Side-chain changes in a minibinder against phosphopantetheine adenylyltransferase

A phenylalanine on an accessible β-strand marks the binding site on phosphopantetheine adenylyltransferase from Eubacteriales, an enzyme of coenzyme A biosynthesis. Helices flank this strand, and the starting design is a 63-residue minibinder. All structures and binding effects described here are computed predictions, not measurements.

Target sequence: MKTAIYPGSFDPVTLGHINIIKRAAVAFDKVIVCVMVNSEKNGGLFTPEERIDLMRKSIQVSNVEFDVNYGLVAEYAKAKGARVLVKGLRAVSDFEQEVQMAMINSKINPDLDTVFFPSSEKYTYLSSSVAKELARYHANLDEFLPREIIDDVKNKLEIRSDECDGRQR

Starting binder sequence: MRKILVAVELENGRFVIFDLDGNVVDIIGDPVEKDEEGFVDPEKADPKIVREARRKFERVIRR

A model of the two together, with the target as the first chain:
């Protein structure tokens, strides 16, 4: 039985992420989609718990689970008995950096393999940051985010805008 | 080198798994025989699907 870890920020999850998750779920017996947090409050749009909730709304695949981790992914994978780390590839320049990280993780956990899944052409330039930027410009998000979370993303960005006004009693 | 792998998806939910040197490490969705080093001989598996997968692998690695 092969358990794979798919680590990321997922802030929020995008259709690009879901594409990778579904392909990994075909390839492996279990996939744990894991929100990786270095600092719980640093710069994220959603809290880790909110990110998990958005993914649960968007992804109903029987062998996919969700979790949060605050430490090294290589140690998390060892603790879960997972031997595979899944990563998506969107651009060539990202690949060299991802290979370097995969080498480091393999040094920490020699039983951990990293498997890269190339992004489909449709999603090769899609990221959470791109999706958030498009939302700020009021673009149609149907091709970038799961329908189930579009309103959550819009509402979260509007609350942030109201905080910048600094006005409310 | 088996620690860093690339999954190349084929039709019908099958994957060919390559290492960075281009050796075939696994074919997911089909039973495969592996040698003592853990590699799959593409000529014994299905050379047409391996050739198609290798073209896609080369675009990922050599771009």
């Amino acid at each position: 039985m092969k358990t794979a870890i798919y680590p990321g920020s997922f802030d929020p999850v995008t259709l690009g992420h879901i594409n990778i998750i579904k392909r990994a779920a075909v390839a492996f017996d279990k996939v744990i989609v894991c929100v990786m947090v270095n600092s719980e409050k640093n710069g994220g749009l959603f809290t880790p718990e909110e990110r998990i909730d958005l993914m649960r709304k968007s992804i109903q695949v029987s062998n996919v689970e969700f979790d949060v981790n605050y430490g090294l992914v290589a140690e998390y994978a060892k603790a879960k008995g997972a031997r595979v780390l899944v990563k998506g590839l969107r651009a060539v320049s990202d690949f060299e950096q991802e290979v370097q990280m995969a080498m480091i993780n393999s040094k920490i956990n020699p039983d951990l393999d990293t498997v890269f899944f190339p992004s489909s052409e449709k999603y090769t330039y899609l990221s959470s940051s791109v999706a958030k930027e498009l939302a700020r410009y009021h673009a149609n998000l149907d091709e970038f985010l799961p329908r189930e979370i579009i309103d959550d993303v819009k509402n979260k960005l509007e609350i942030r805008s109201d905080e910048c006004d600094g006005r409310q009693r | 080198m088996r620690k860093i792998l690339v999954a190349v998806e084929l039709e019908n939910g099958r994957f060919v798994i390559f290492d960075l040197d281009g050796n075939v490490v696994d074919i997911i969705g089909d039973p495969v025989e592996k040698d003592e080093e853990g590699f799959v001989d593409p000529e014994k598996a299905d050379p047409k699907i391996v050739r198609e997968a290798r073209r896609k692998f080369e675009r990922v690695i050599r771009r």

In the starting model, the binder's first strand pairs with the target strand through backbone hydrogen bonds from K3, L5 and A7 to target T114 and F116. Binder I4 lies against target V99, A102, M103 and F116, while binder F15 covers target F117 and the adjacent helix. Replacements always refer to the binder. Each trial is compared with the parent sequence, meaning the best design up to that point.

Trial 1 is K3Y+L20V+R63L. K3 forms a salt bridge with target D113 and hydrogen bonds to the backbone of P110 and T114. L20 rests on target V99, and R63 grazes target V92. The variant's predicted binding falls far short of the parent's. No reliable complex emerges. Losing the lysine's charge beside an aspartate may contribute, but the replacements cannot be separated.

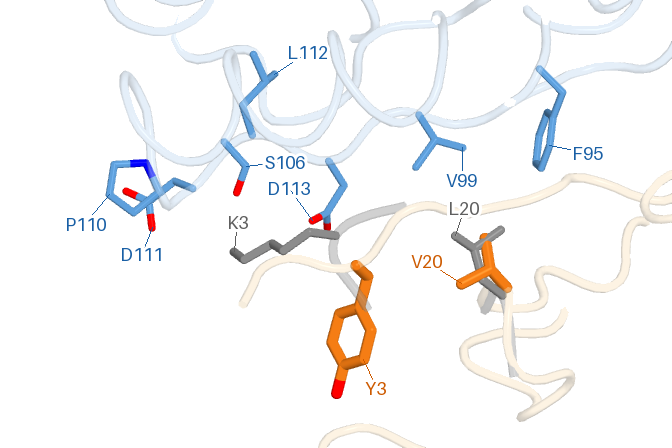
K3Y and L20V near target V99, P110 and D113, with old side chains gray, new ones orange and target residues blue. Dashes in these pictures mark polar contacts in a single prediction; some don't hold up in repeat predictions, and the text doesn't count them.

Trial 2 is L5I+G13R+F15Y. L5 pairs with the target strand and touches its V115, G13 brushes target V26, and F15 contacts target R23, V26, A27 and F117. Predicted affinity declines sharply, and the binder has no dependable placement. The tyrosine hydroxyl may suit this largely nonpolar patch poorly, or arginine may strain a position adapted to glycine.

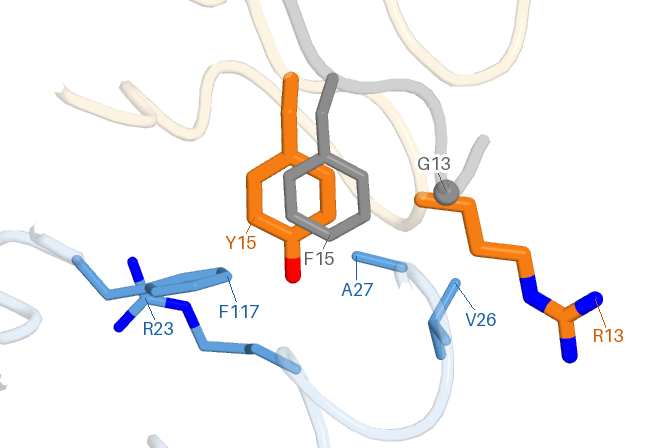
F15Y and G13R beside target R23, V26, A27 and F117.

Trial 3, L5T+F15V+R63W, revisits the leucine next to target V115, the phenylalanine over target F117 and the terminal arginine near target V92. Modelled binding is about the same, and the parent stays. T5 keeps the strand pairing and adds a hydrogen bond to the target T114 backbone, but loses V115. V15 only skims target A27. W63 and L20 now meet target F95, and E9 reaches target F117, so these gains may offset the lost packing.

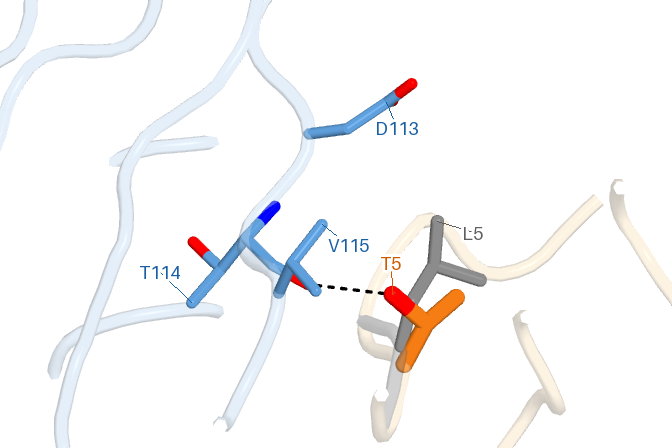
L5T alongside target D113, T114 and V115.

Trial 4, E9V+L20I, alters the glutamate that forms a salt bridge with target R23 and the leucine against target V99. The pair is likely detrimental to binding. The model cannot settle on a complex. Valine cannot balance the arginine's charge, a plausible cost, although the branching of I20 could also matter.

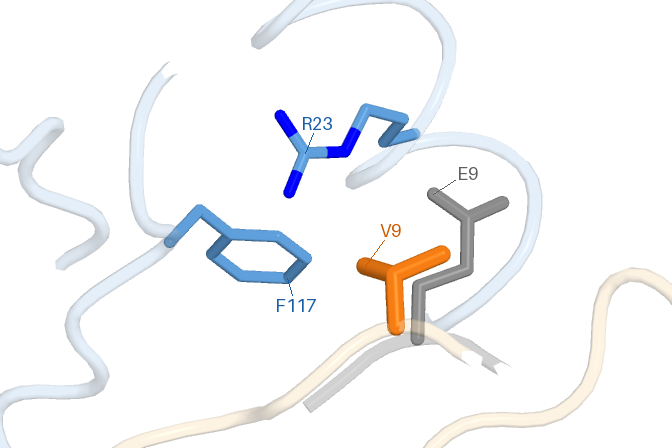
E9V near target R23 and F117, with the variant overlaid on the parent's pose.

Trial 5 is R2H+V24I. R2 lightly touches target D113, and V24 has no consistent target contact. These replacements are expected to strengthen the complex, and both enter the parent sequence. H2 remains marginal, I24 still makes no steady contact, and K3 loses its salt bridge to target D113. The contacts do not explain the gain.

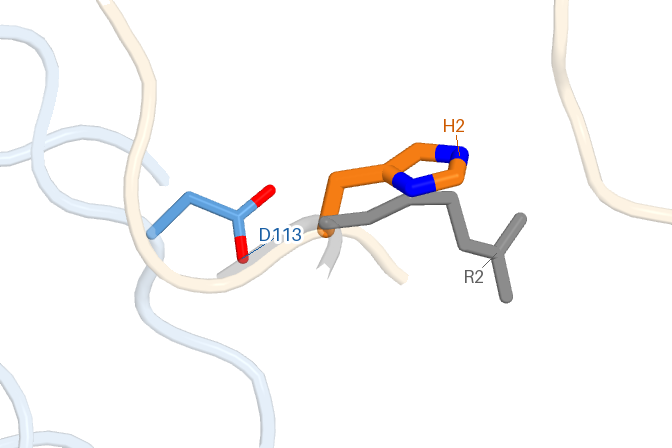
R2H next to target D113.

Trial 6 is I4Y+E9H+D26R+I28Q. I4 sits against target A102, M103 and F116, and I28 against target A27. E9 and D26 form salt bridges with target R23 and K2, respectively. The variant is predicted to underperform the parent by a wide margin, with no trustworthy binding mode. Removing both acids and making both hydrophobic positions more polar offers several possible causes.

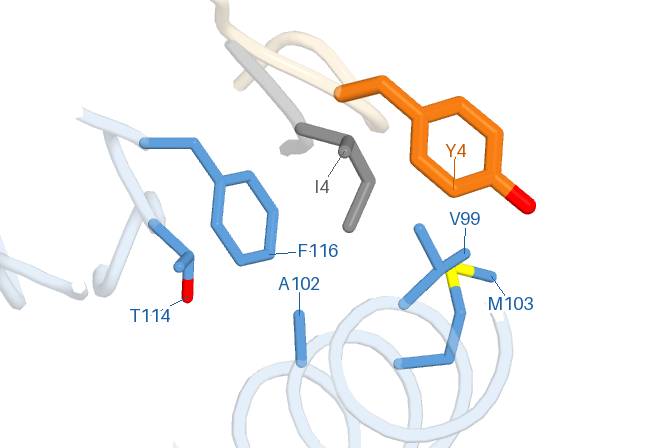
I4Y among target A102, M103 and F116, with the variant overlaid on the parent's pose.

Trial 7 is H2R+E11D+E43S. H2 grazes target D113, and neither glutamate engages the target consistently. Computed affinity holds roughly steady, so the parent is retained. R2 is as peripheral as the histidine, and D11 and S43 gain no lasting contacts, suggesting that these positions are tolerant.

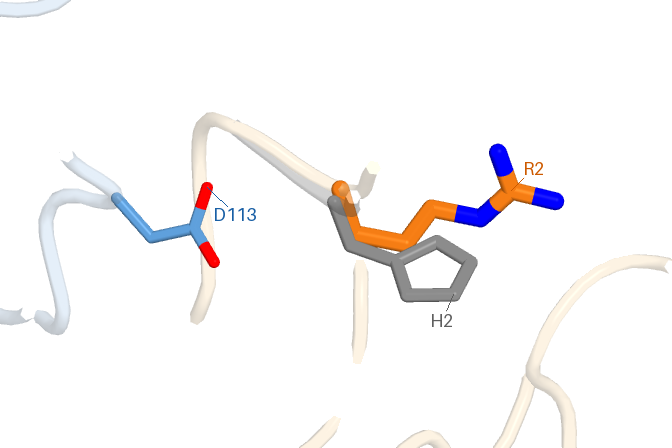
H2R next to target D113.

Trial 8 is K3L+L5F+F15L+R63K. K3 touches target S106 and bonds to the P110 and T114 backbone, L5 adjoins target V115, F15 spans the target F117 patch, and R63 has no steady partner. Predicted binding is weaker. Strand pairing survives, and L3 adds a backbone bond with target D113, but loses S106 and P110. L15 retains only target R23. New contacts from F5 to target D113, K63 to A91, E9 to R23 and L20 to V99 apparently fail to compensate.

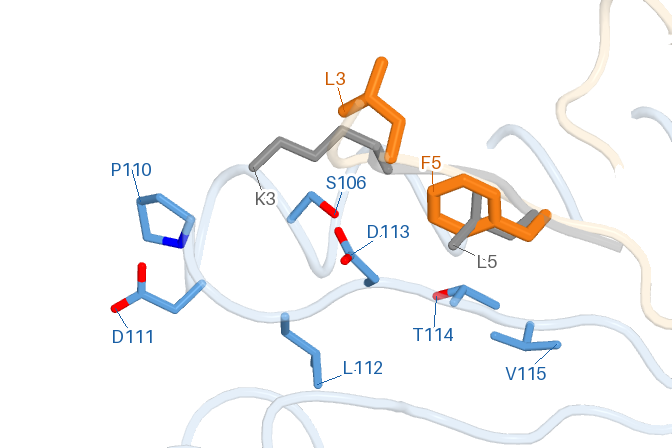
L5F and K3L near target S106, P110, D113 and V115.

Trial 9 is H2R+V6I+D26E. H2 is at the fringe of target D113, V6 rests on target P118, and D26 pairs with target K2. The combination is likely beneficial for binding and becomes the parent sequence. I6 and E26 keep the same partners, R2 stays marginal, and K3 regains its salt bridge with target D113. Isoleucine may cover the proline ring more fully and glutamate may reach the lysine more easily, but neither effect is isolated.

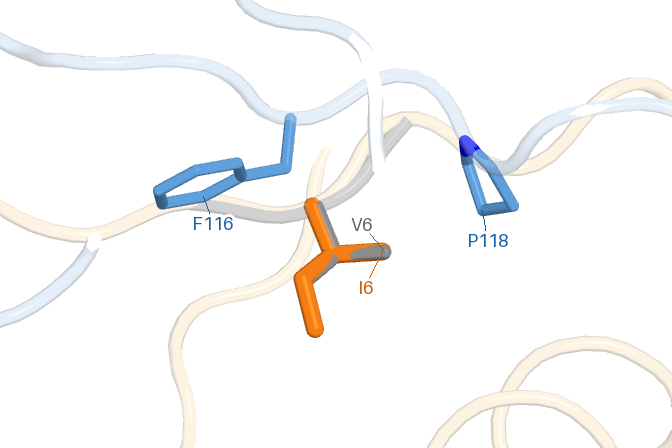
V6I beside target F116 and P118.

Trial 10 is I6M+F15Y+L20A. I6 contacts target P118, F15 covers target F117 and the neighboring helix, and L20 now just brushes target F95. The set is expected to weaken the complex greatly. No credible arrangement is found. Y15 again accompanies a lost pose, though flexible methionine in the strand or a cavity left by A20 could also be responsible.

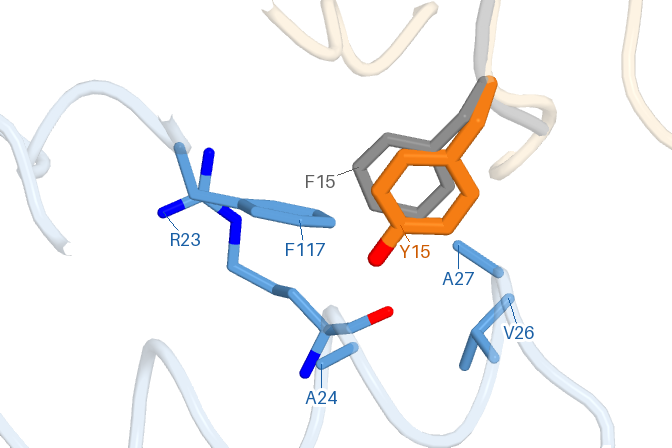
F15Y near target R23, V26, A27 and F117, with the variant overlaid on the parent's pose.

Trial 11 is K3Y+F15L+L20Q+V60I. K3 engages target S106, P110, D113 and T114, while F15 occupies the target F117 patch. L20 skims target F95, and V60 lies on target P118. In the prediction, the variant binds far less well than the parent, and its position is unresolved. Changes at both ends of the paired strand may together remove too much support.

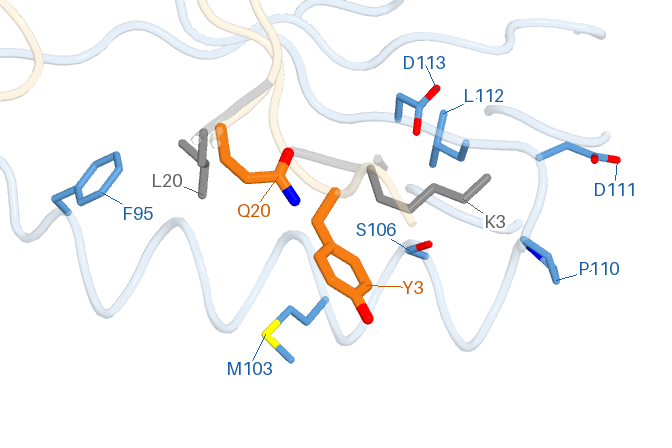
K3Y and L20Q near target F95, S106, P110 and D113.

Trial 12 is I6P+L20P+R63E. I6 meets target P118, whereas L20 and R63 only graze target F95 and V92. Predicted affinity drops steeply, leaving no well-defined complex. Proline lacks an amide hydrogen and restricts the backbone, so P6 probably distorts the strand between L5 and A7, both of which bond to the target. P20 may add strain.

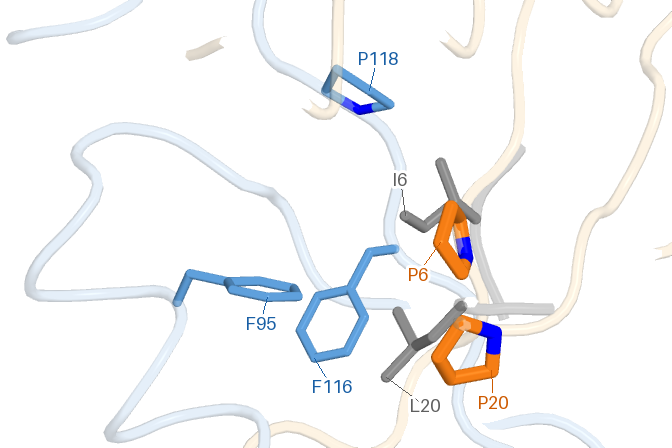
I6P and L20P near target F95, F116 and P118, with the variant overlaid on the parent's pose.

Trial 13 is I17L+F18L+E37N+E43S. I17 makes slight contact with target V115, and the other residues have no steady target partner. Modelled binding is stronger, and all four replacements join the parent sequence. L17 now sits firmly against target V115, while L5 loses a contact with target D113. Leucine branches farther from the backbone than isoleucine and may fit the valine better. L18, N37 and S43 make no persistent contacts, but indirect contributions remain possible.

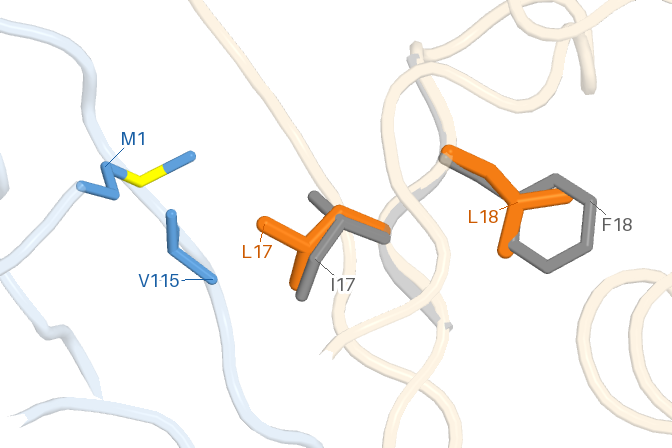
I17L and F18L near target M1 and V115.

Trial 14 is K3Y+I6Y. K3 touches target S106 and bonds to the P110 and T114 backbone, and I6 rests on target P118. The pair is likely very detrimental to binding. Y3 keeps S106 and T114 but loses the P110 hydrogen bond. Y6 leaves P118 for target L89, F95 and F116. These new hydrophobic contacts apparently cannot make up for the original fit.

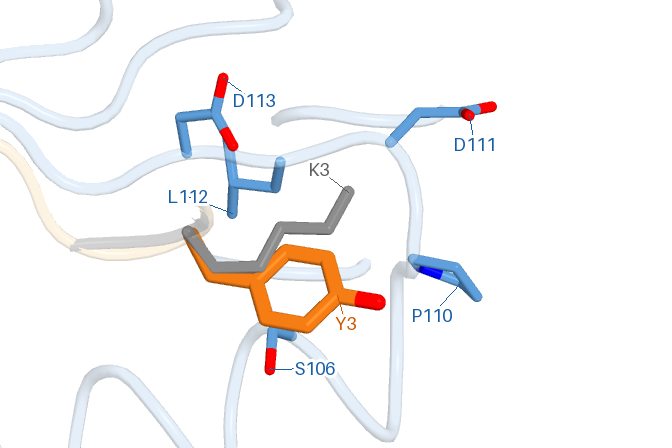
K3Y near target S106, P110 and D113.

Trial 15 is A7R+E26W. A7 bonds to the target F116 backbone and lies against F117, while E26 no longer has a steady target partner. The replacements are expected to weaken the complex severely, and no reliable pose results. Arginine may be too large for the alanine's place and would bring positive charge near target R23. A cost from W26 cannot be excluded.

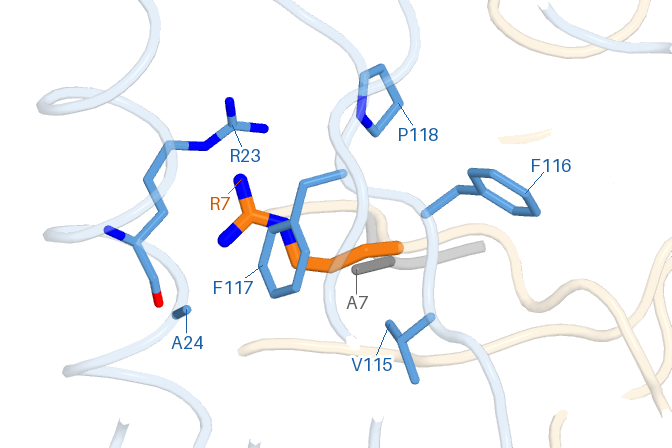
A7R near target R23, F116 and F117, with the variant overlaid on the parent's pose.

Trial 16 is F15L+E26M. F15 contacts target R23, V26, A27 and F117, and E26 lacks a consistent contact. The variant's computed binding lags far behind the parent's. L15 keeps R23 and V26 but loses A27 and F117. M26 finds no steady partner, and I61 gains target F95. Reduced coverage at position 15 is a likely cause, here without the added contact to target F117 that accompanied valine in trial 3.

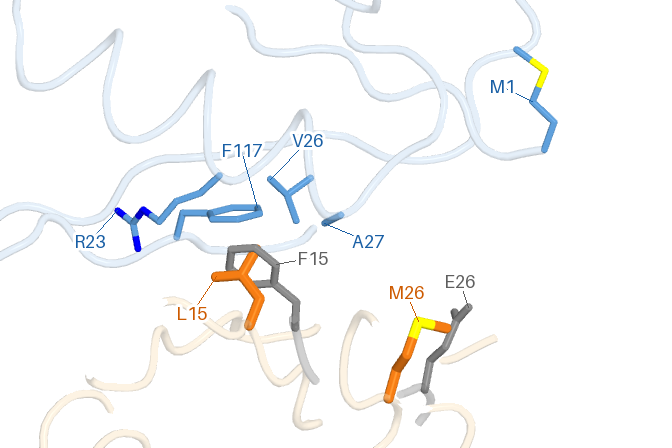
F15L and E26M near target R23, V26, A27 and F117.

Trial 17, F15L+E26H, changes the same phenylalanine over target F117 and the same unpaired glutamate. Predicted affinity declines sharply. L15 touches only target R23, H26 has no steady contact, and I6 picks up target F95. Lost aromatic packing is again plausible, but this variant and the previous one both also remove the negative charge at position 26.

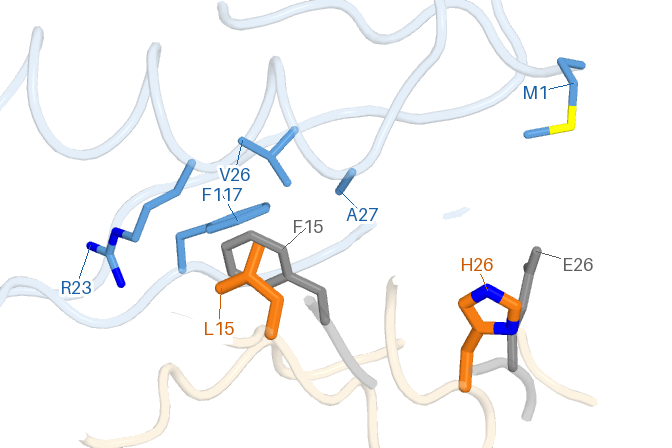
F15L and E26H near target R23, V26, A27 and F117.

Trial 18 is E11D+G29N+R51A. None of the original residues contacts the target steadily. Modelled binding is essentially the same, and the parent stands. N29 brushes target V26, while D11 and A51 remain unengaged, consistent with positions outside the main interface.

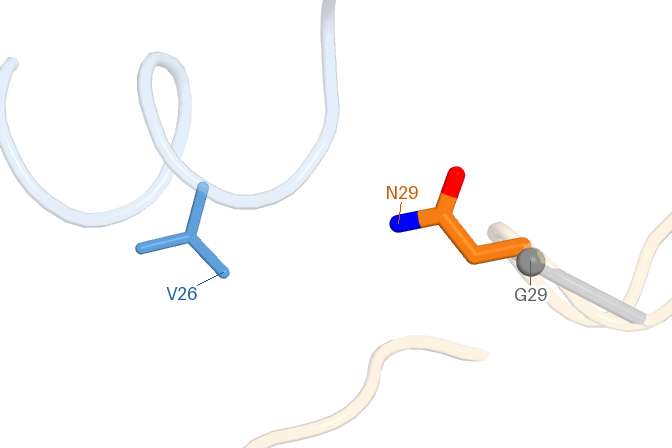
G29N near target V26.

Trial 19 is A7K+F15Y+E26M+V60A. A7 pairs with target F116 and shares target F117 with F15, E26 has no steady partner, and V60 rests on target P118. The set is likely strongly detrimental to binding. The model gives no dependable complex. Lysine and tyrosine may crowd the F117 patch while alanine uncovers P118, although their separate effects are unknown.

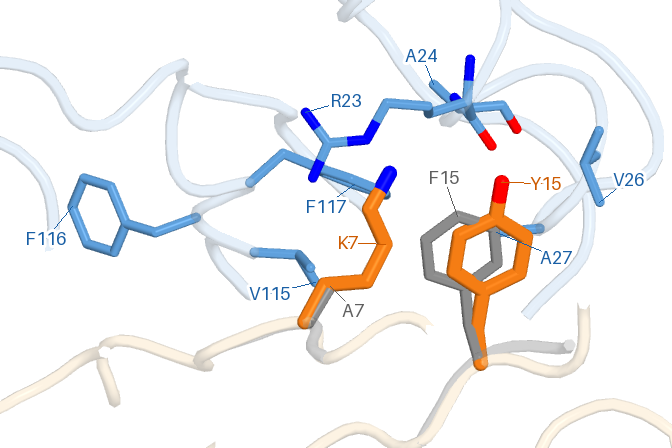
A7K and F15Y near target R23, F116 and F117, with the variant overlaid on the parent's pose.

The best design overall comes from trial 13 and carries V6I+I17L+F18L+V24I+D26E+E37N+E43S, with position 2 restored to arginine. It is predicted to bind far better than the starting design, and its interface is modelled with confidence.

Final binder sequence: MRKILIAVELENGRFVLLDLDGNIVEIIGDPVEKDENGFVDPSKADPKIVREARRKFERVIRR

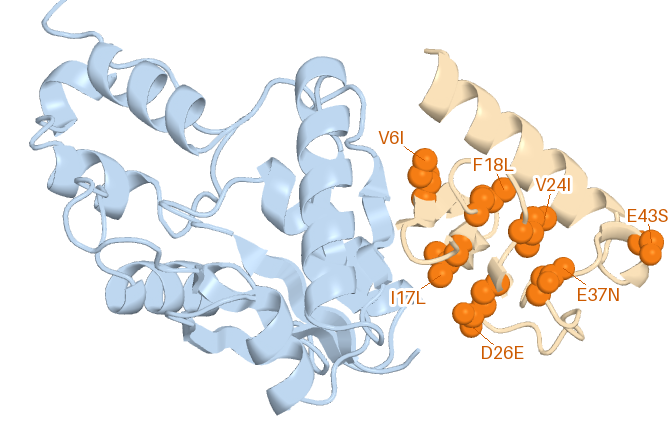
The final complex, with the target pale blue, the binder pale orange and side chains that differ from the start as orange spheres.

For this target, the predictions favor a binder strand whose positions 3, 5 and 7 pair with the backbone of target T114 and F116. Lysine suits position 3, where it reaches the target P110 backbone, and small alanine suits position 7, against target F117. Aliphatic side chains supply the surrounding packing: I4 against target A102, M103 and F116, L5 and L17 against target V115, I6 and V60 against target P118, and I28 against target A27. Phenylalanine at position 15 gives the broadest coverage of target F117 and the adjacent helix, and glutamate at position 9 complements target R23.

The predictions disfavor tyrosine at binder positions 3, 4, 6 and 15, leucine at 15, proline in the pairing strand and long basic side chains at 7. They also argue for keeping acids at 9 and 26, even though E26 ends without a steady contact. Positions 2, 11, 29, 43 and 51 appear more permissive. Because every trial combines replacements, each of these preferences remains an inference.